The surface that this nanobody covered on its target, a DUF1476 domain-containing protein, was built from helices. It offered a hydrophobic patch of phenylalanine, leucine, isoleucine and alanine side chains, with charged residues alongside.

Target sequence: MSTFNDREDAFEAKYAHDEALKFKAQARRNKALALWAADKLGLTGADVDAYALALIEADLEEGGDQDVFRKLKADFEAKGVDVSEHRIRRTMDELLEEAVKSLKSQA

Starting nanobody sequence: QLQLVESGGGLVQAGGSLRLSCTASGSSNFMGWFRQGPGKEREFVAVIILDVDLTYYADSVKGRFTISRDNAKNTLYLQMNSLKSEDTAVYYCAALVVDRRAQYVWGKGTRVTVSS

Residues are numbered sequentially along each chain, not by an antibody scheme. On the target, the patch included Phe23, Leu53, Ile56 and Leu60, and its charged neighbours included Glu19, Lys24, Arg28 and Lys31. All structures and outcomes were computed, with each effect judged by comparing predicted interfaces, and nothing was measured.

Each trial mutated the template, meaning the best binder so far. The first template was the starting nanobody, which the model could not place reliably on the target.

## Trial 1: Asn29 and Val52

With tyrosine in place of Asn29 and tryptophan in place of Val52, the predicted outcome was a loss of affinity. The mutations put large aromatic rings into the binder's first two recognition loops, CDR1 and CDR2. Such rings can bury much surface, but no dependable binding geometry emerged, and their effects could not be separated.

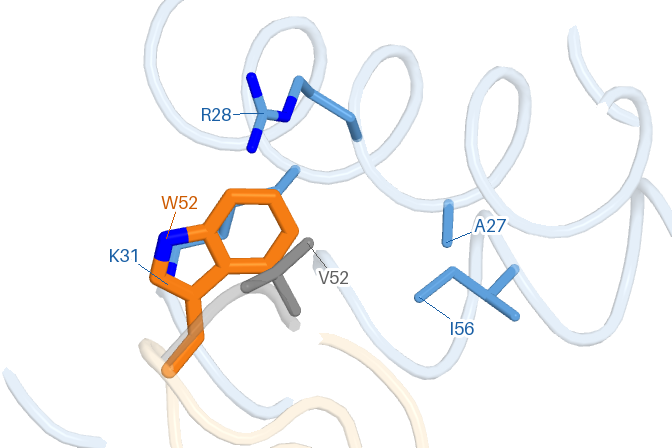
Tryptophan in place of Val52, with the old side chain gray, the new one orange, and target Ala27, Arg28, Lys31 and Ile56 blue. The close-ups each come from a single predicted structure, whose polar contacts are dashed; the description keeps to bonds found in a majority of the models.

## Trial 2: Val52

The variant with tyrosine in place of Val52 was predicted to perform worse than the template. A compact, branched side chain became a long ring with a hydroxyl tip. The binder's placement remained uncertain, so no contact explained the loss.

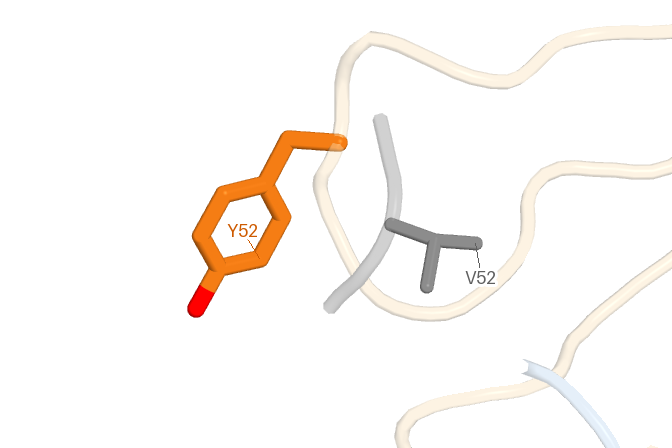
Tyrosine in place of Val52, with the old binder laid onto the new pose.

## Trial 3: Leu96

With tryptophan in place of Leu96, modelled binding strength seemed about level with the template's. The new ring, in the third recognition loop, CDR3, rested against target Leu60. This was a reasonable hydrophobic pairing, but it brought no clear advantage, and the template kept its leucine.

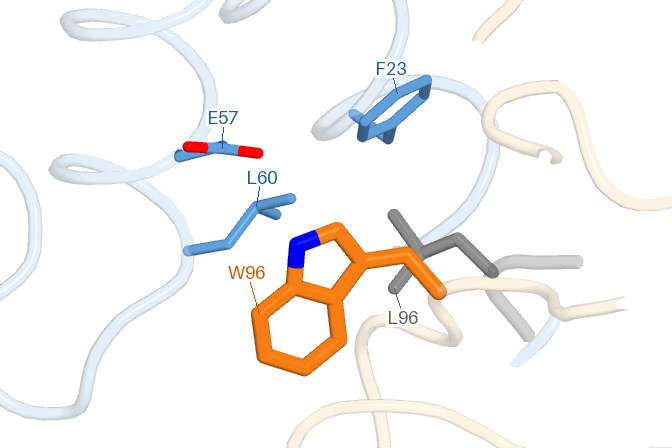
Tryptophan in place of Leu96, shown with target Phe23, Glu57 and Leu60.

## Trial 4: Asp51

Given tyrosine in place of Asp51, the model expected diminished binding. CDR2 lost a negative charge and gained bulk. Neither version had a trustworthy position on the target, which left open which change mattered.

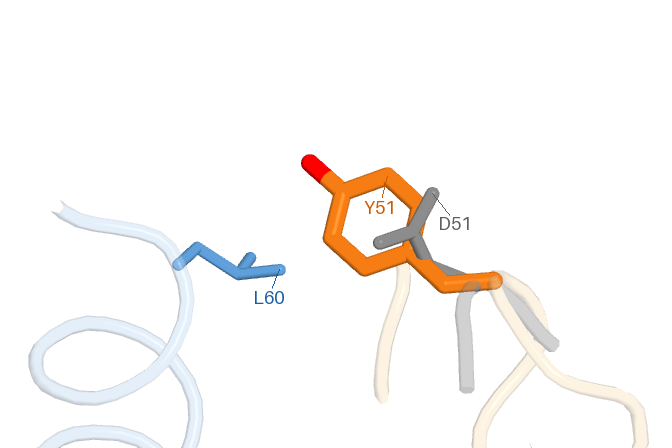
Tyrosine in place of Asp51, with target Leu60 and the old binder overlaid on the new pose.

## Trial 5: Asp53 and Gln103

When it came to glycine in place of Asp53 and threonine in place of Gln103, predicted binding got worse. The binder lost an acidic side chain in CDR2, and a polar one in CDR3 became shorter. The complex was too uncertain to show what either touched.

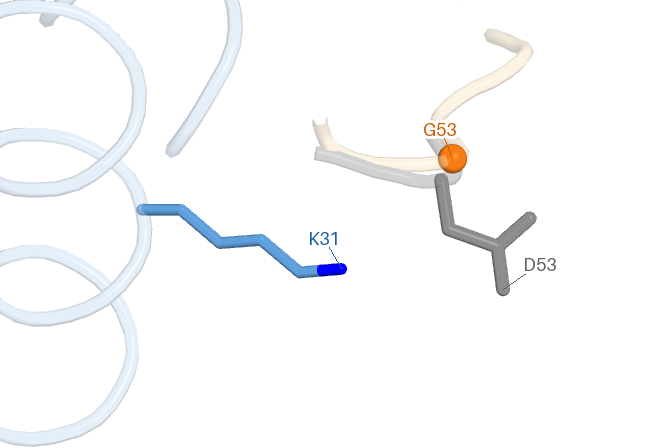
Glycine in place of Asp53, shown with target Lys31.

## Trial 6: Phe30 and Asp53

With arginine in place of Phe30 and glycine in place of Asp53, computed binding was worse than the template's. Together the mutations made the binder more positive and removed an aromatic ring from CDR1. Again there were no reliable contacts to interpret.

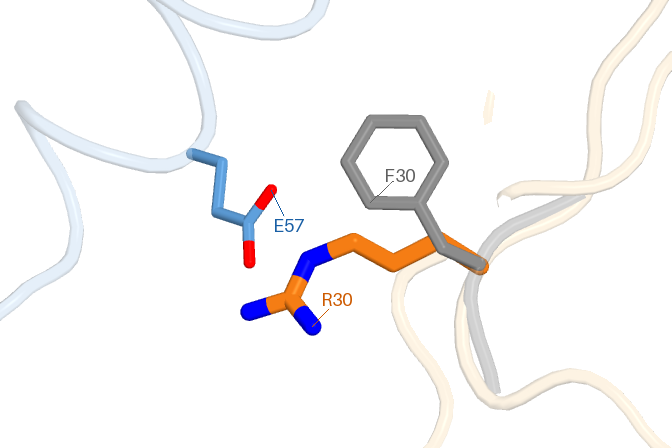
Arginine in place of Phe30, with target Glu57 and the old binder laid onto the new pose.

## Trial 7: Val52

For asparagine in place of Val52, the prediction was a drop in affinity. Asparagine is close to valine in size but polar, and costly to bury without hydrogen-bond partners. That may have mattered, although the unsettled pose could not confirm it.

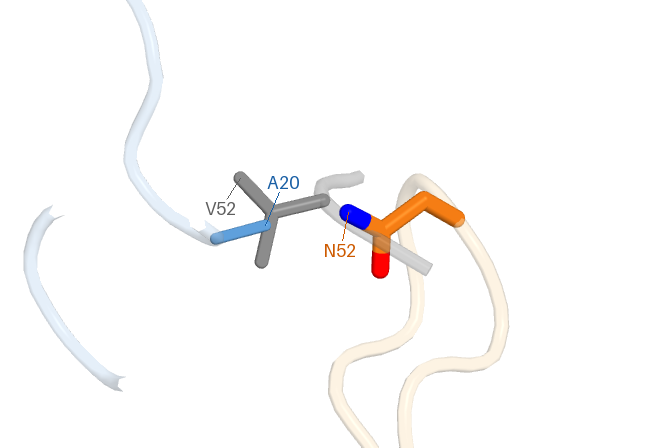
Asparagine in place of Val52, with target Ala20 and the old binder superimposed on the new pose.

## Trial 8: Asp51 and Arg101

The variant with glutamine in place of Asp51 and leucine in place of Arg101 fared worse than the template in the model. Each mutation removed a charge, one in CDR2 and one in CDR3. With no clear docking arrangement, neither could be singled out.

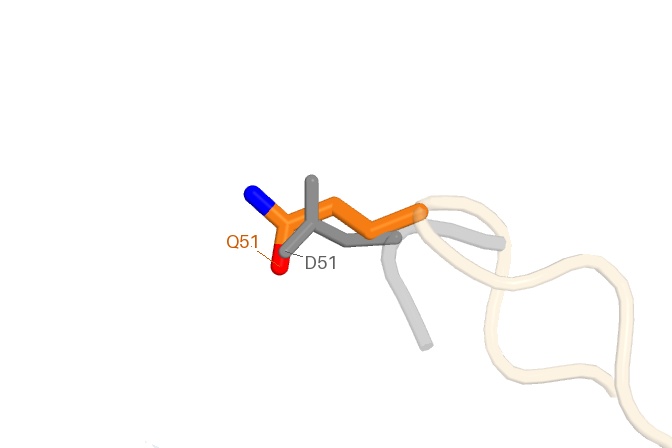
Glutamine in place of Asp51, with the old binder overlaid on the new pose.

## Trial 9: Asp53

With glycine in place of Asp53 on its own, predicted binding strength seemed lower than the template's. This isolated the mutation shared by trials 5 and 6, which was therefore unfavorable even without a partner. Glycine may have loosened CDR2, though no firm contacts supported that inference.

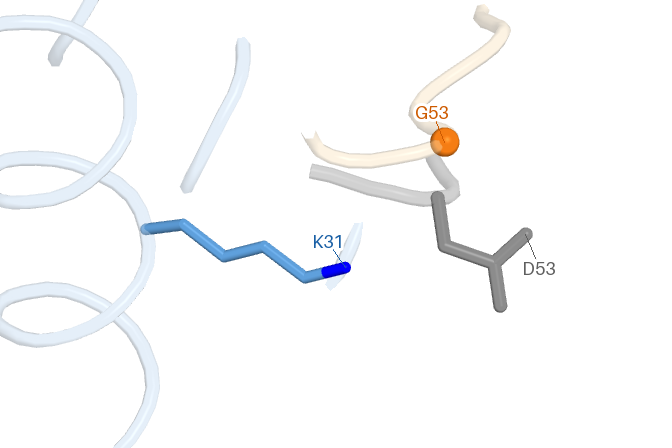
Glycine in place of Asp53, drawn with target Lys31.

## Trial 10: Asp53 and Leu54

Given phenylalanine in place of Asp53 and isoleucine in place of Leu54, the model expected weaker binding. CDR2 became more hydrophobic, yet the binder still found no well-defined seat on the target, and the loss went unexplained.

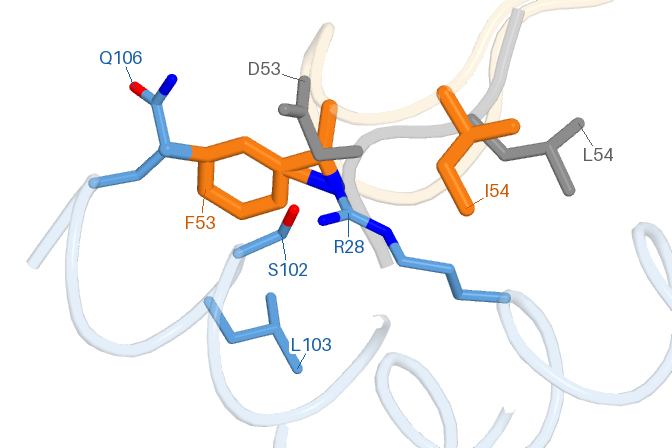
Phenylalanine in place of Asp53 and isoleucine in place of Leu54, with target Arg28, Ser102, Leu103 and Gln106, and the old binder laid onto the new pose.

## Trial 11: Asp53 and Leu54 again

As for glutamate in place of Asp53 and tryptophan in place of Leu54, modelled binding got worse. This pair preserved the loop's negative charge while enlarging both side chains. The placement stayed ambiguous and offered no reason, and the starting nanobody remained the template.

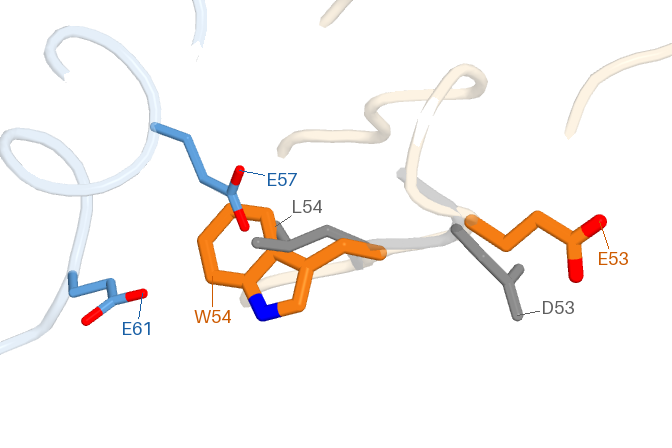
Glutamate in place of Asp53 and tryptophan in place of Leu54, with target Glu57 and Glu61, and the old binder overlaid on the new pose.

## Trial 12: Ala102

With proline in place of Ala102, predicted binding was far better than the template's. The binder now took a well-defined position, with the proline against target Leu60. Proline offers a nonpolar ring and also restricts the backbone, so it may have both filled space on the hydrophobic patch and held CDR3 in a suitable shape. This variant became the template.

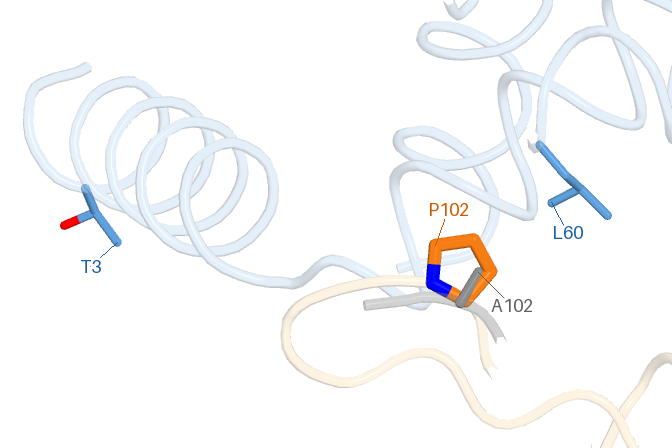
Proline in place of Ala102, shown with target Thr3 and Leu60.

## Trial 13: Arg100

For proline in place of Arg100, the predicted outcome was a gain of affinity. Both side chains only grazed target Glu19, so direct contact did not explain it. Elsewhere, binder Asp99 settled against target Glu19, and binder Phe30 against target Leu53. The second proline plausibly acted through loop shape, helping other residues reach the surface. It was carried forward.

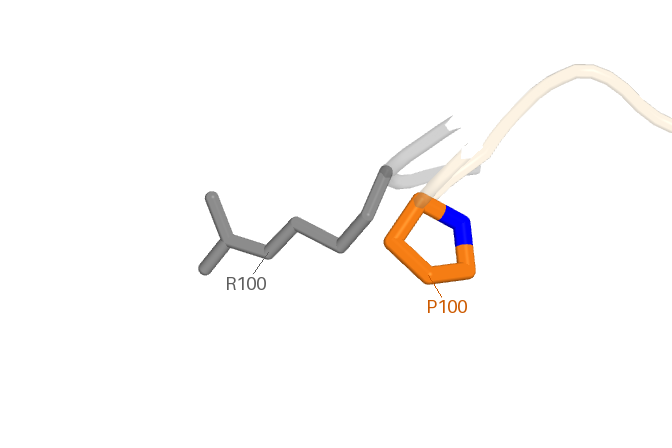
Proline in place of Arg100 in the binder.

## Trial 14: Asn29 and Phe30

The variant with aspartate in place of Asn29 and leucine in place of Phe30 was predicted to outperform the template. Asn29 had only brushed target Phe23 and Lys24, whereas Asp29 lay snugly against both. Its negative charge may have suited the lysine, although no salt bridge was identified.

Binder Phe30 had reached target Phe23, Leu53 and Ile56, while the smaller leucine kept only Phe23. Binder Leu54 also lost its contact with target Ala52. A design could thus shed contacts and still rank higher, perhaps because CDR1 fitted more closely. Neither mutation could be credited alone, and both entered the template.

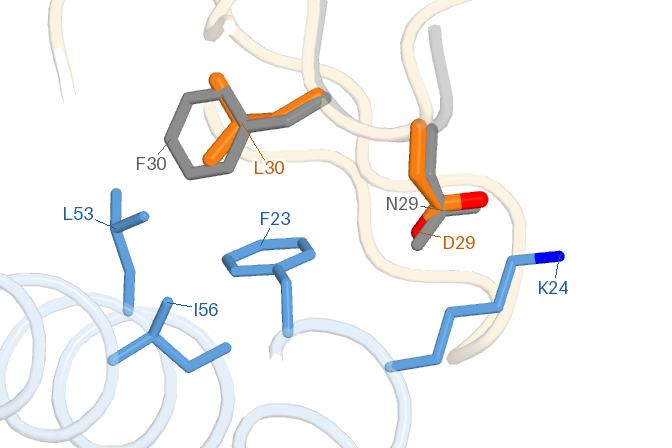
Aspartate in place of Asn29 and leucine in place of Phe30, with target Phe23, Lys24, Leu53 and Ile56.

## Trial 15: Leu30 and Val52

With arginine in place of Leu30 and isoleucine in place of Val52, computed binding strength seemed lower than the template's. Isoleucine did what valine had done, nestling against target Ala27, Arg28 and Lys31 and keeping a backbone hydrogen bond to Lys31. Arginine gave up leucine's hold on target Phe23 and merely skimmed target Ile56, Glu57 and Leu60. Binder Asp29 lost its packing against Phe23 too.

The contacts suggested that a long, charged side chain suited this hydrophobic patch poorly, but the paired mutations left that unproven. Neither was kept.

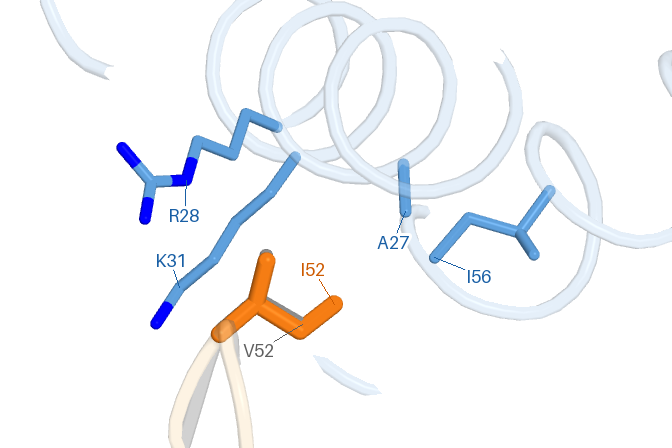
Isoleucine in place of Val52, with target Ala27, Arg28, Lys31 and Ile56.

## Trial 16: Asp51 again

Given tyrosine in place of Asp51, now on the updated template, the model expected greatly diminished binding. The aspartate had leaned on target Lys24 and formed a salt bridge with target Arg28. Tyrosine lay against target Lys24, Arg28 and Leu103 and hydrogen-bonded to Arg28, while binder Leu54 regained target Ala52. Extra packing and a hydrogen bond from a neutral side chain apparently could not replace the charge pairing at this basic site. The template kept Asp51.

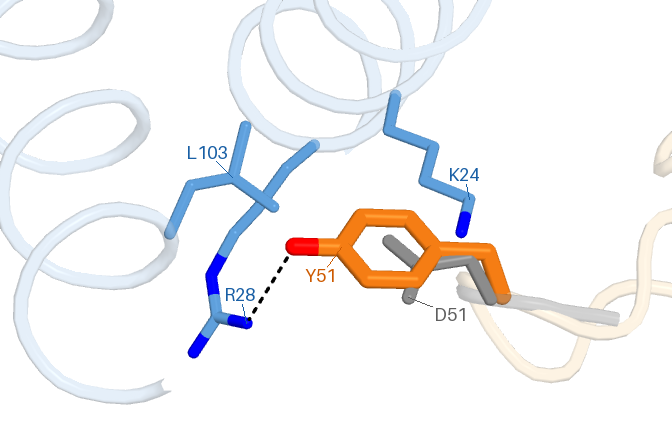
Tyrosine in place of Asp51, with target Lys24, Arg28 and Leu103.

## The resulting design and its interface

The best design overall was the variant from trial 14, predicted to bind far better than the start and with a confidently modelled interface. It carried aspartate in place of Asn29, leucine in place of Phe30, and prolines in place of Arg100 and Ala102.

Final nanobody sequence: QLQLVESGGGLVQAGGSLRLSCTASGSSDLMGWFRQGPGKEREFVAVIILDVDLTYYADSVKGRFTISRDNAKNTLYLQMNSLKSEDTAVYYCAALVVDPRPQYVWGKGTRVTVSS

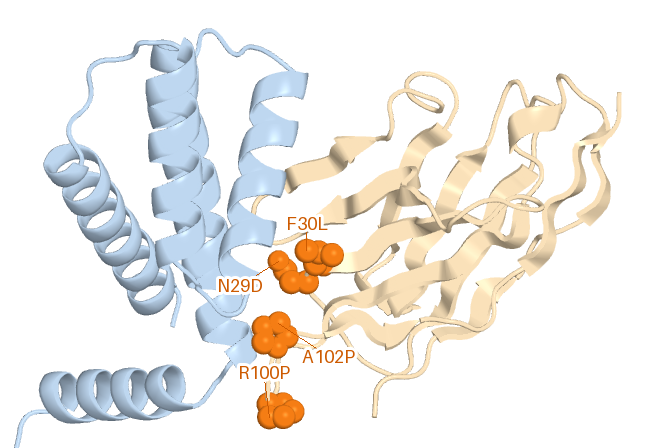
The whole final complex, with the target pale blue, the binder pale orange, and the side chains that differ from the start as orange spheres.

The predictions favored nonpolar cover for the target's hydrophobic patch. Binder Leu30, Leu96 and Val98 met target Phe23, while binder Leu96 and Pro102 met target Leu60. Binder Val47 and Tyr56 covered target Leu53, and binder Ile49 covered target Ile56, although these three binder positions and Val98 were never varied. In CDR3, prolines at 100 and 102 were favored, probably in part for the shape they imposed.

Beside the patch, the predictions favored short acidic side chains facing the target's basic residues: binder Asp51 paired with target Arg28, and binder Asp29, tested only together with Leu30, next to target Lys24. Binder position 52 was best served by a compact valine, lying against target Ala27, Arg28 and Lys31 with a backbone hydrogen bond to Lys31.

The clearest thing to avoid was trading the Asp51 salt bridge for aromatic bulk. Arginine at binder position 30 was also suspect, though it was only tried alongside other mutations. Aromatic residues or asparagine at binder position 52, and glycine at 53, were disfavored on weaker evidence, since those variants never had a dependable pose.